Biochemist: The target is a VOC domain-containing protein from Tumebacillus, and the binder is a nanobody.
Target sequence: MAQKTKFKGAIPLIMVEDLDAAMTFYTEKLGFNVAFVSEWEYNGVERDGVQLHLGKDKANPVTPHGVHLYFHVESVDALREEFLASGAITEEVKVVDQPYGNRELYVSDPFGYQIGFYE
Starting nanobody: QVQLVESGGGVVQTGDSLMLSCTVSGHISGVFAVGWFRQTPRKQREFVAAIITKSGLKIYGNSVKGRFTVSRDNAKNMVYLRMNSLKPEDTAVYFCAVSFRKFVPVNDPDEYDYWGQGTQVTVSS

The two are predicted to dock like this:
């Protein structure tokens, strides 16, 4: 009587060299809210129920080669205007119309991660 | 075993600034976070701000971002809430609270272990 368990969600975790600065960037520039903080150098942010976890890696944070974070949003145009106003991006950062049909916006964090958004 | 006393509340006008203070005393070794909450007569306790004692990280509720600032004076064991650009909607009883927990959902009042008695802030139009 084998029954496969159901997946209930996934939460990305990125490792950064300066956790406090990352918390500031994601909350002040990208509009996330703090979900939790911990003594173990492991914190969480969320926006609209979408979670991102941040951990401190002082040695050398590793961005997985070939793995990207993409967040599904209602409007990348509206998000671009928000990010211009907060200073997360500059005017040279444009929405990209991909040949496979997605409209995408990319933001670089100060720790070397590219964060993608699509509608 | 921890005592918290808020002060600095009062009646002010829309657009004014006010600074609240929270004195934290007693067995305070191990306090992880100090939070500010506010409550209206509807008894909904709303997260306002928090400061993490070890890192100094400051966290704000959405309704006060850009207007309020939390800070700490370690020498006096005091935490402050500076409230700028006050609106009638900021009228509430303001509470400070401390958490000794090592994992804190900062906006959840149930995660705070000790509370002050509160100080009234009233913002008239």
């Amino acid at each position: 009587m084998a029954q496969k368990t159901k997946f209930k969600g996934a939460i990305p975790l990125i490792m950064v060299e300066d956790l406090d600065a990352a918390m500031t960037f994601y909350t002040e520039k990208l509009g996330f809210n703090v979900a939790f903080v911990s003594e173990w150098e492991y914190n969480g942010v969320e926006r609209d129920g979408v979670q991102l976890h941040l951990g401190k890696d002082k040695a050398n944070p590793v961005t997985p080669h070939g793995v990207h974070l993409y967040f599904h949003v209602e409007s990348v145009d509206a998000l671009r205007e928000e990010f211009l106003a907060s200073g997360a991006i500059t005017e040279e950062v444009k929405v990209v119309d991909q040949p496979y049909g997605n409209r995408e916006l990319y933001v670089s964090d100060p720790f070397g991660y590219q964060i993608g958004f699509y509608e | 075993q921890v005592q918290l006393v808020e002060s600095g509340g009062g009646v002010v006008q829309t657009g004014d600034s006010l600074m609240l203070s929270c004195t934290v005393s007693g067995h305070i070794s191990g306090v992880f976070a100090v939070g500010w909450f506010r409550q209206t007569p509807r008894k909904q306790r709303e997260f306002v701000a928090a400061i993490i004692t070890k890192s100094g990280l400051k966290i704000y509720g959405n309704s006060v971002k850009g207007r309020f600032t939390v800070s700490r004076d370690n020498a006096k064991n005091m935490v402050y809430l500076r409230m700028n650009s006050l609106k009638p909607e900021d009228t509430a009883v303001y509470f400070c609270a401390v958490s000794f927990r090592k994992f804190v959902p900062v906006n959840d009042p149930d995660e705070y272990d000790y509370w002050g008695q509160g100080t009234q802030v009233t913002v008239s139009s």
All structures and binding outcomes discussed here are computed predictions; none has been measured.

Biochemist: Numbering runs sequentially along each chain. The first mutant carries two CDR3 substitutions, F103G and V106L. In the baseline, binder F103 packs against target F36, S38 and W40, while binder V106 only grazes target V34, A35 and V37. What happens when the ring goes and the valine grows by one carbon?

Structural biologist: This mutant is a poorer predicted binder, so the baseline stays as it was. Neither G103 nor L106 is placed reliably by the model. Glycine has no side chain to cover target F36 and W40, which probably hurts, but the pair can't be separated.

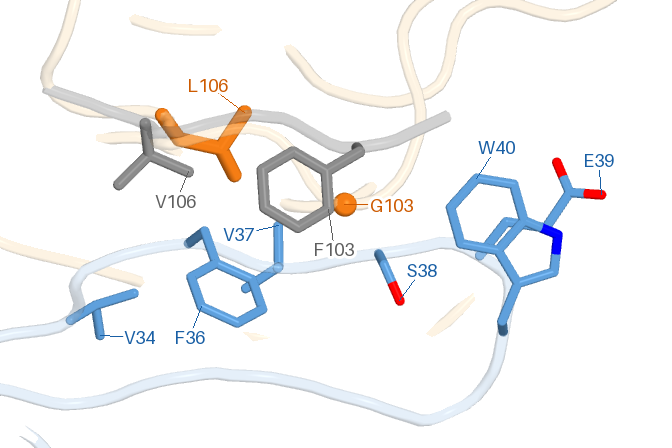
Close-up of F103G and V106L, with the variant laid onto the earlier design's pose: old side chains gray, new ones orange, and target residues V34, F36, V37, S38, E39 and W40 blue. Each close-up shows one of several predicted models, with close polar atoms joined by dashes; the text counts only contacts that most of the models share.

Biochemist: Next is S55R, in CDR2. Binder S55 sits at the edge of the interface, making only slight contact with target D20, an acidic helix residue. What does a long, positively charged side chain do there?

Structural biologist: Predicted binding is about the same, and the baseline is kept. R55 does reach target D20, packing against it and forming a salt bridge. Opposite charges suit each other, yet the added contact brings no predicted gain. The contacts alone don't say why.

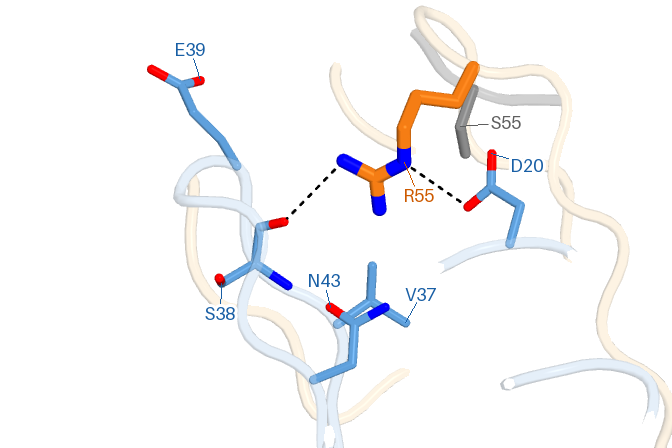
Close-up of S55R, with target residues D20, V37, S38, E39 and N43.

Biochemist: Same position, different chemistry: S55F. The small polar serine beside target D20 becomes a large, greasy ring.

Structural biologist: The S55F substitution is predicted to impair binding, and the baseline is unchanged. The model gives no dependable position for F55. A likely reason is that a hydrophobic ring offers nothing to the charge on target D20.

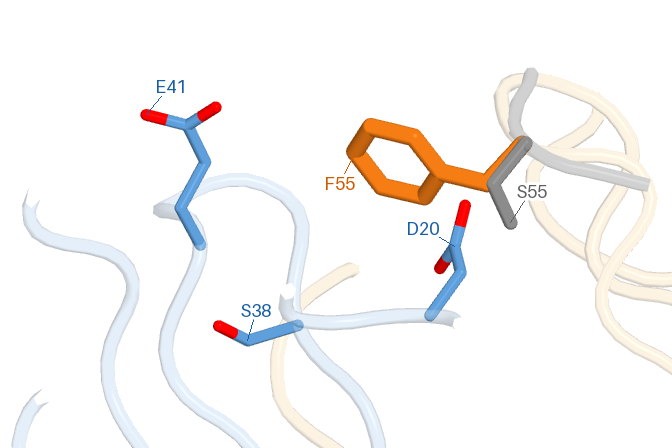
Close-up of S55F, with the variant laid onto the earlier design's pose and target residues D20, S38 and E41.

Biochemist: Now F103H, on its own. Binder F103 lies against target F36, S38 and W40, and histidine keeps a ring but makes it smaller and more polar.

Structural biologist: That is a poorer predicted binder too; F103 stays. H103 has no well-defined placement. Being aromatic doesn't seem to be enough here: the more polar ring is probably a weaker partner for the hydrophobic surfaces of target F36 and W40.

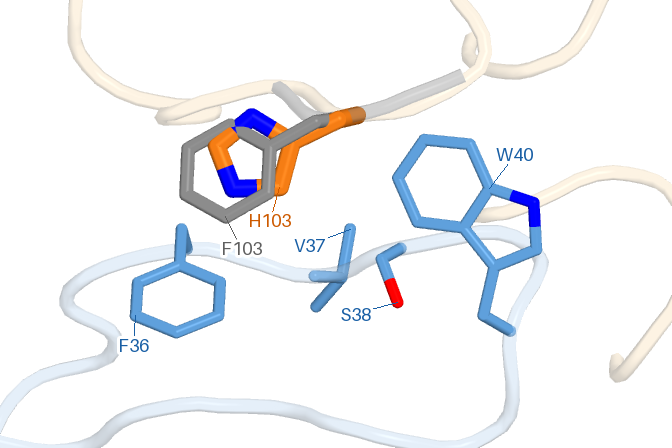
Close-up of F103H, with target residues F36, V37, S38 and W40.

Biochemist: The next mutant combines L57S in CDR2 with K102L in CDR3. Binder L57 packs on target M23, in a helix. Binder K102 packs on target E39 and W40, forms a salt bridge with E39, and pairs with E39 backbone to backbone.

Structural biologist: Together they are predicted to impair binding, so neither is carried forward. The new side chains can't be positioned with confidence. L57S removes greasy surface facing target M23, and K102L removes the positive charge facing target E39. Either loss could plausibly matter, and this mutant can't tell us which does.

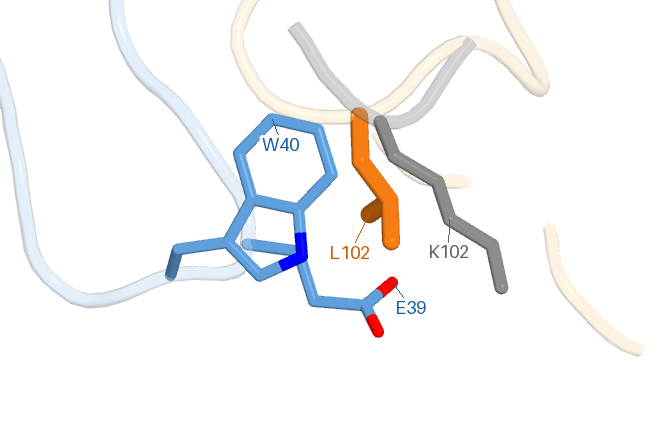
Close-up of K102L, with the variant laid onto the earlier design's pose and target residues E39 and W40.

Biochemist: Consider two enlargements in CDR2, I52W and L57F. Binder I52 packs on target V37, and binder L57 on target M23. Both replacements stay hydrophobic but bring in bulky rings.

Structural biologist: The double mutant is a poorer predicted binder, and the baseline keeps I52 and L57. Neither ring settles into a trustworthy position. Since hydrophobic character is retained, excess size is the likelier problem, though the blame can't be assigned to one ring.

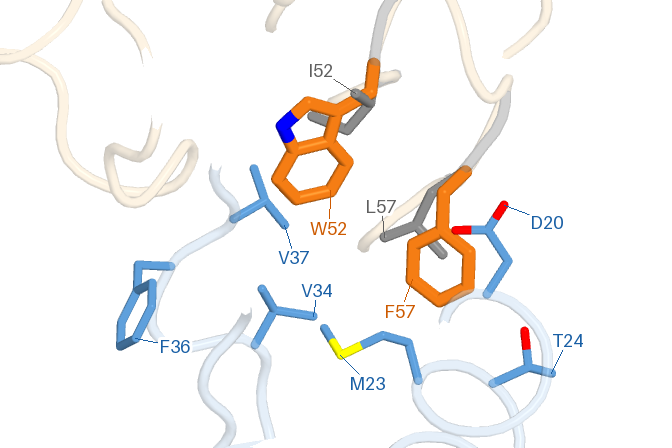
Close-up of I52W and L57F, with the variant laid onto the earlier design's pose and target residues D20, M23, T24, V34, F36 and V37.

Biochemist: Turn to CDR1 with F32H. Binder F32 covers target V37, S38 and E39, where the strand runs into a loop.

Structural biologist: Binding is predicted to be impaired, and F32 remains in the baseline. The model is unsure where H32 goes. As at position 103, histidine is smaller and more polar than phenylalanine, so it probably covers target V37 less well.

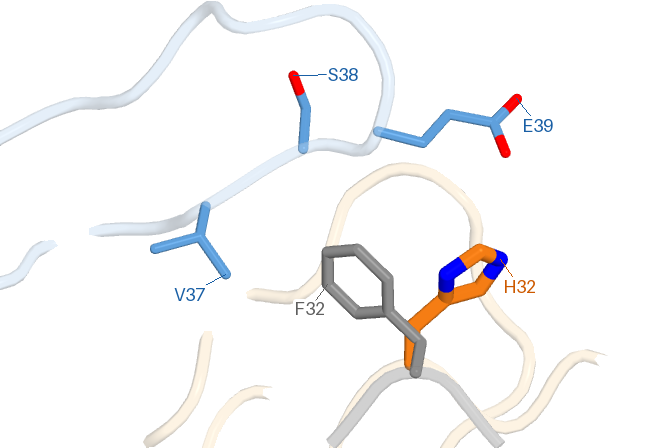
Close-up of F32H, with target residues V37, S38 and E39.

Biochemist: What about a larger ring at that position? This mutant pairs F32W with I59L in CDR2. Binder F32 contacts target V37, S38 and E39; binder I59 packs on target V34.

Structural biologist: It is again a poorer predicted binder, and both original residues stay. W32 and L59 lack confident placements. Tryptophan may be too large for the space phenylalanine fills, but I59L changes side-chain shape at the same time, so the cause remains open.

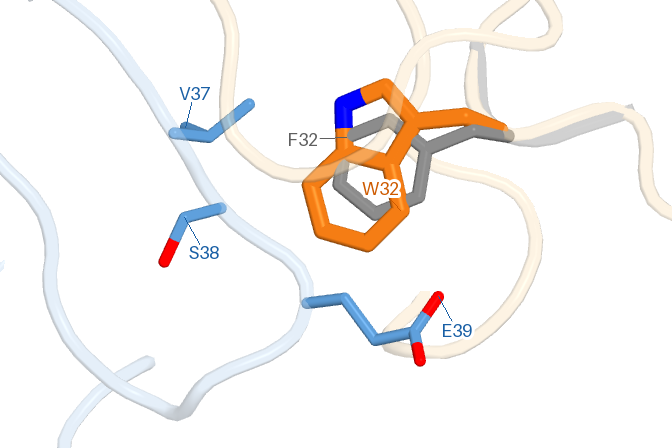
Close-up of F32W, with the variant laid onto the earlier design's pose and target residues V37, S38 and E39.

Biochemist: Three substitutions now: F32R, L57V and F103I. The baseline residues touch target V37, S38 and E39 from position 32, M23 from 57, and F36, S38 and W40 from 103.

Structural biologist: The triple mutant is predicted to impair binding, leaving the baseline as it is. None of the three new side chains is confidently located. Two aromatic rings are lost and a leucine is shortened, so less hydrophobic cover is a reasonable inference. R32 could in principle attract target E39, but no such contact is established.

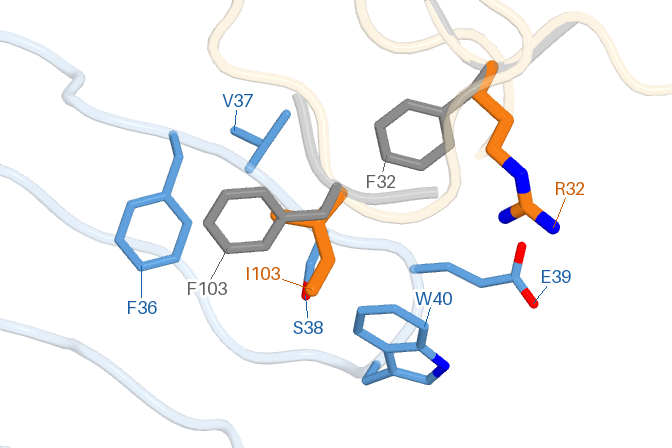
Close-up of F103I and F32R, with the variant laid onto the earlier design's pose and target residues F36, V37, S38, E39 and W40.

Biochemist: L57N takes position 57 alone. Leucine, which packs on target M23, becomes a polar residue of similar size.

Structural biologist: On its own, L57N makes a poorer predicted binder, so L57 is retained. N57 has no reliable placement. With size roughly held, the loss of hydrophobic character beside target M23 is the probable cause.

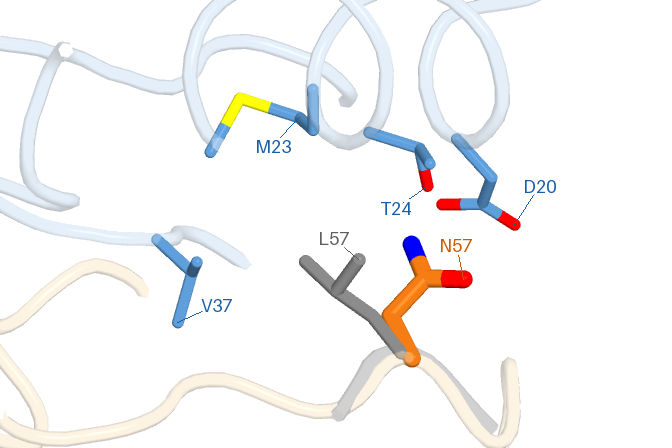
Close-up of L57N, with the variant laid onto the earlier design's pose and target residues D20, M23, T24 and V37.

Biochemist: N107A is different in kind. Binder N107 lies in CDR3 but has no steady contact with the target, and alanine trims its side chain to a single methyl group.

Structural biologist: This mutant is a better predicted binder and becomes the new baseline, carrying N107A. A107 still has no steady contact of its own. The change shows up next door: binder V106 now packs on target V37 and pairs backbone to backbone with target A35. The effect may therefore be indirect, through the loop, though the contacts don't prove it.

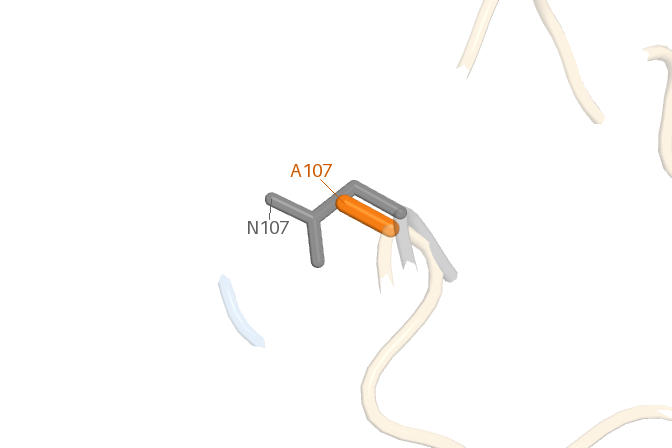
Close-up of N107A, with no target residue close enough to be drawn.

Biochemist: On that baseline come S55D, F103L and V104K. Binder S55 grazes target D20, F103 packs on target F36 and W40, and V104 pairs backbone to backbone with target V37.

Structural biologist: The result is a far poorer predicted binder; the N107A baseline stands. All three new residues lack a confident placement. D55 would put a negative charge near the negative target D20, an unfavorable match, while L103 gives up the ring and K104 brings charge near hydrophobic target V37. Their shares of the damage are unknown.

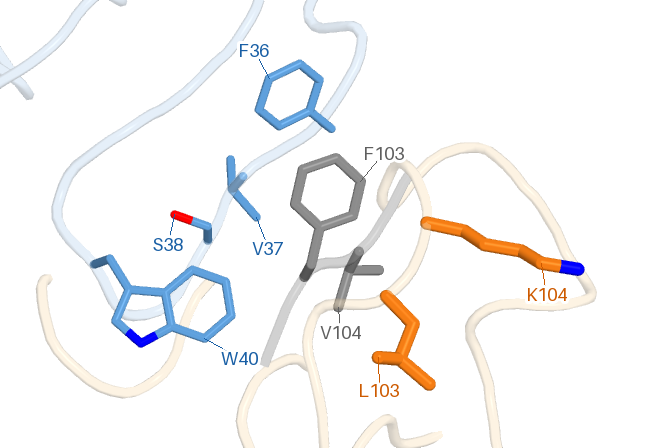
Close-up of F103L and V104K, with the variant laid onto the earlier design's pose and target residues F36, V37, S38 and W40.

Biochemist: Another triple: F32T, I59L and V104S. Binder F32 packs on target V37, S38 and E39, I59 on target V34, and V104 shares its backbone pairing with target V37.

Structural biologist: Predicted binding drops sharply, and nothing is carried forward. The model can't settle any of the new side chains. T32 and S104 are both smaller and more polar than what they replace, so lost hydrophobic cover is a fair guess. I59L can't be judged separately.

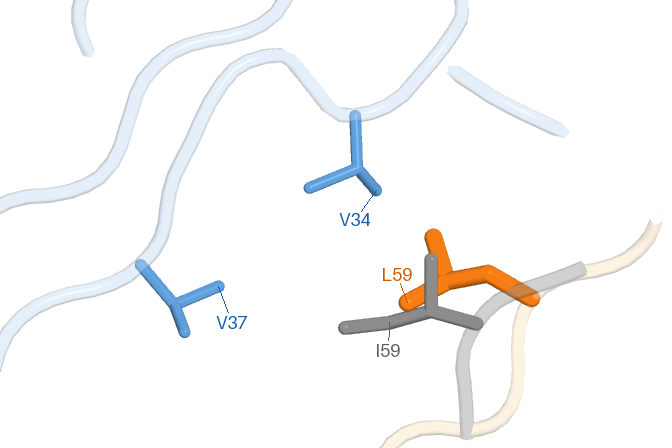
Close-up of I59L, with target residues V34 and V37.

Biochemist: Both key rings change in F32I plus F103N. Binder F32 covers target V37, S38 and E39; binder F103 packs on target F36 and W40.

Structural biologist: This is a far poorer predicted binder, and both phenylalanines stay. Neither I32 nor N103 is placed with confidence. Isoleucine is hydrophobic but not aromatic, and asparagine is neither, so the shared loss of ring surface is the likely trouble.

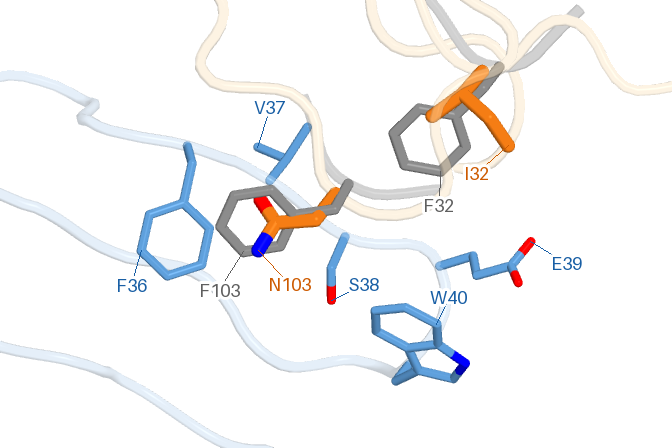
Close-up of F103N and F32I, with target residues F36, V37, S38, E39 and W40.

Biochemist: The next mutant has F32L, I52M and S55Y. The residues replaced pack on target V37, S38 and E39 from position 32 and on V37 from 52, and barely reach D20 from 55.

Structural biologist: Binding is predicted to be strongly impaired, so the baseline holds. No new side chain has a dependable position. L32 and M52 remain hydrophobic, which suggests that greasiness alone doesn't replace the original shapes. Y55 adds bulk near target D20, and its contribution can't be isolated.

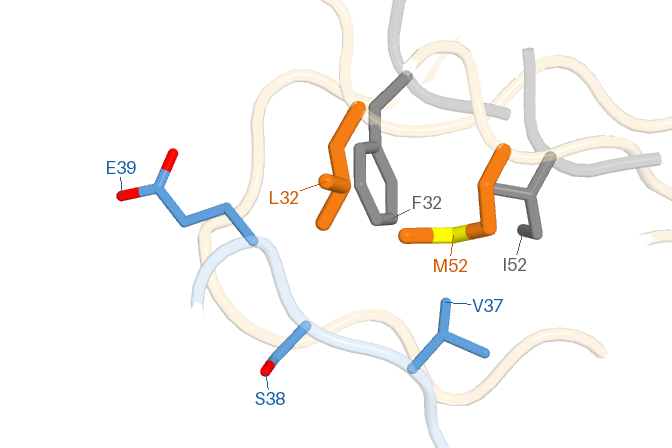
Close-up of F32L and I52M, with target residues V37, S38 and E39.

Biochemist: Now I28T in CDR1 with P105I in CDR3. Binder I28 has no steady target contact, and binder P105 only brushes target A35 and F36.

Structural biologist: The pair is predicted to improve binding. The new baseline carries I28T, P105I and N107A. Yet T28 still makes no steady contact, and I105 only brushes the same two target residues. The contacts don't explain the gain, nor can it be credited to either substitution.

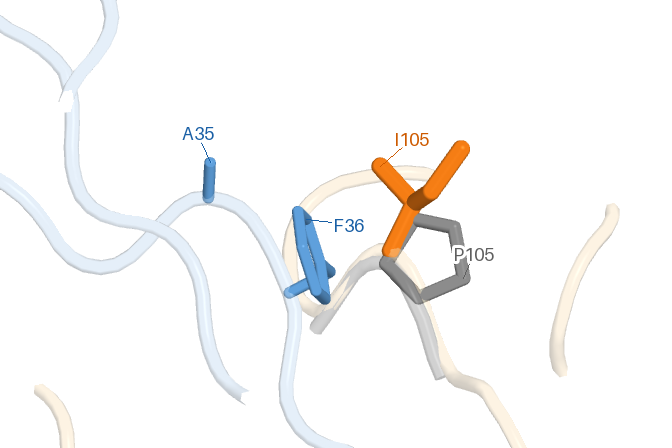
Close-up of P105I, with target residues A35 and F36.

Biochemist: Three changes follow: V31L and A33L in CDR1, and I105Y in CDR3. Binder V31 and A33 have no steady target contact; I105 lightly touches target A35 and F36.

Structural biologist: It is a better predicted binder, and all three substitutions join the baseline. Y105 now packs on target F36, a plausible match of two aromatic rings. L33 lightly touches target V37, while L31 has no steady contact. Elsewhere, binder S55 gains a hydrogen bond to target D20, L57 also packs on D20, and the K65 side chain bonds to the backbone of target T27. The gain belongs to the set, not demonstrably to Y105.

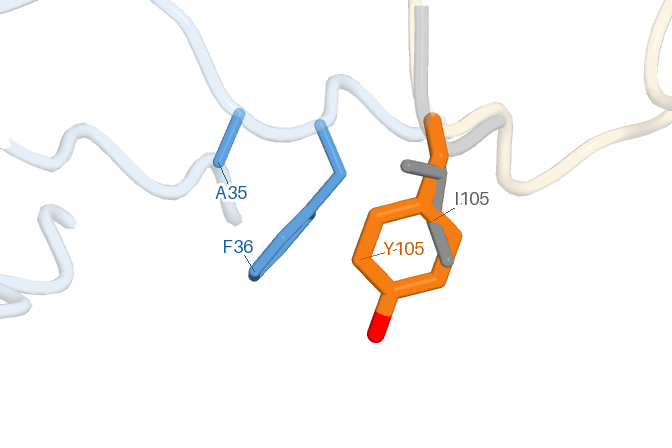
Close-up of I105Y, with target residues A35 and F36.

Biochemist: S55N revisits the CDR2 edge. Binder S55 now hydrogen-bonds to target D20, and asparagine is a somewhat larger polar residue.

Structural biologist: There is no meaningful predicted change, so S55 stays. N55 also hydrogen-bonds to target D20. Keeping that polar contact probably explains why the swap is neutral.

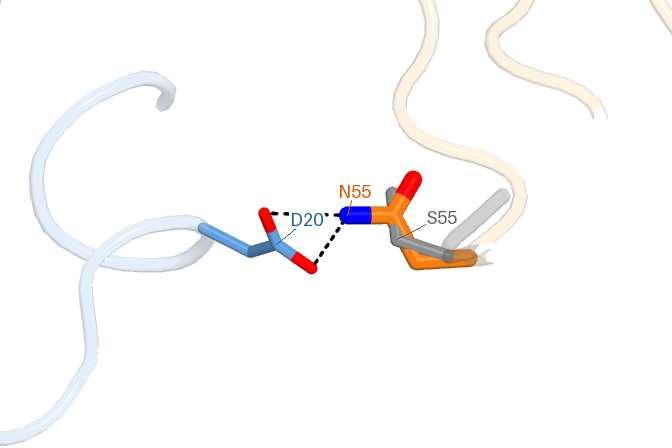
Close-up of S55N, with target residue D20.

Biochemist: Which design comes out best overall, and how does it differ from the start?

Structural biologist: The best is the baseline with I28T, V31L, A33L, P105Y and N107A. It is a far better predicted binder than the starting nanobody, and its modelled interface is held with moderate confidence.
Final nanobody: QVQLVESGGGVVQTGDSLMLSCTVSGHTSGLFLVGWFRQTPRKQREFVAAIITKSGLKIYGNSVKGRFTVSRDNAKNMVYLRMNSLKPEDTAVYFCAVSFRKFVYVADPDEYDYWGQGTQVTVSS

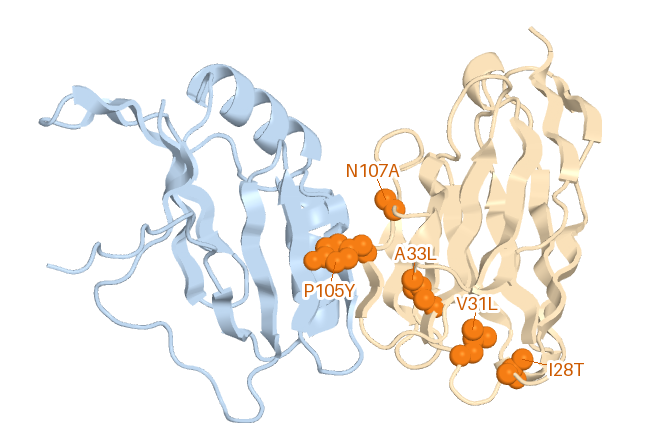
The whole final complex, with the target pale blue, the binder pale orange, and side chains that differ from the start shown as orange spheres.

Biochemist: What, then, does this target want from a binder?

Structural biologist: The predictions favor a hydrophobic core against the target strand from V34 to S38 and the neighboring loop. Binder F32 and F103 carry much of it. Histidine alone is predicted to impair binding at either position, and every other replacement tried there sits in a poorer mutant, though always alongside other changes. Keeping both phenylalanines is the favored choice.

In CDR2, the predictions favor medium-sized aliphatic residues: I52 on target V37, L57 on M23 and D20, and I59 on V34. Only L57N was tested alone, and it is unfavorable. The evidence against larger rings at 52 and 57, or leucine at 59, comes from combinations.

At position 55, beside target D20, small or polar residues are favored. Serine, asparagine and arginine are predicted to be about equal, while phenylalanine is worse. Aspartate and tyrosine appear only in far poorer combinations.

In CDR3, K102 suits acidic target E39, and V104 and V106 pair with the strand through their backbones. Polar replacements at 104 are best avoided, with the caution that they were never tested alone. An aromatic residue at 105, facing target F36, looks promising but shares its credit. Finally, N107A shows that a residue without steady target contact can still matter to predicted binding.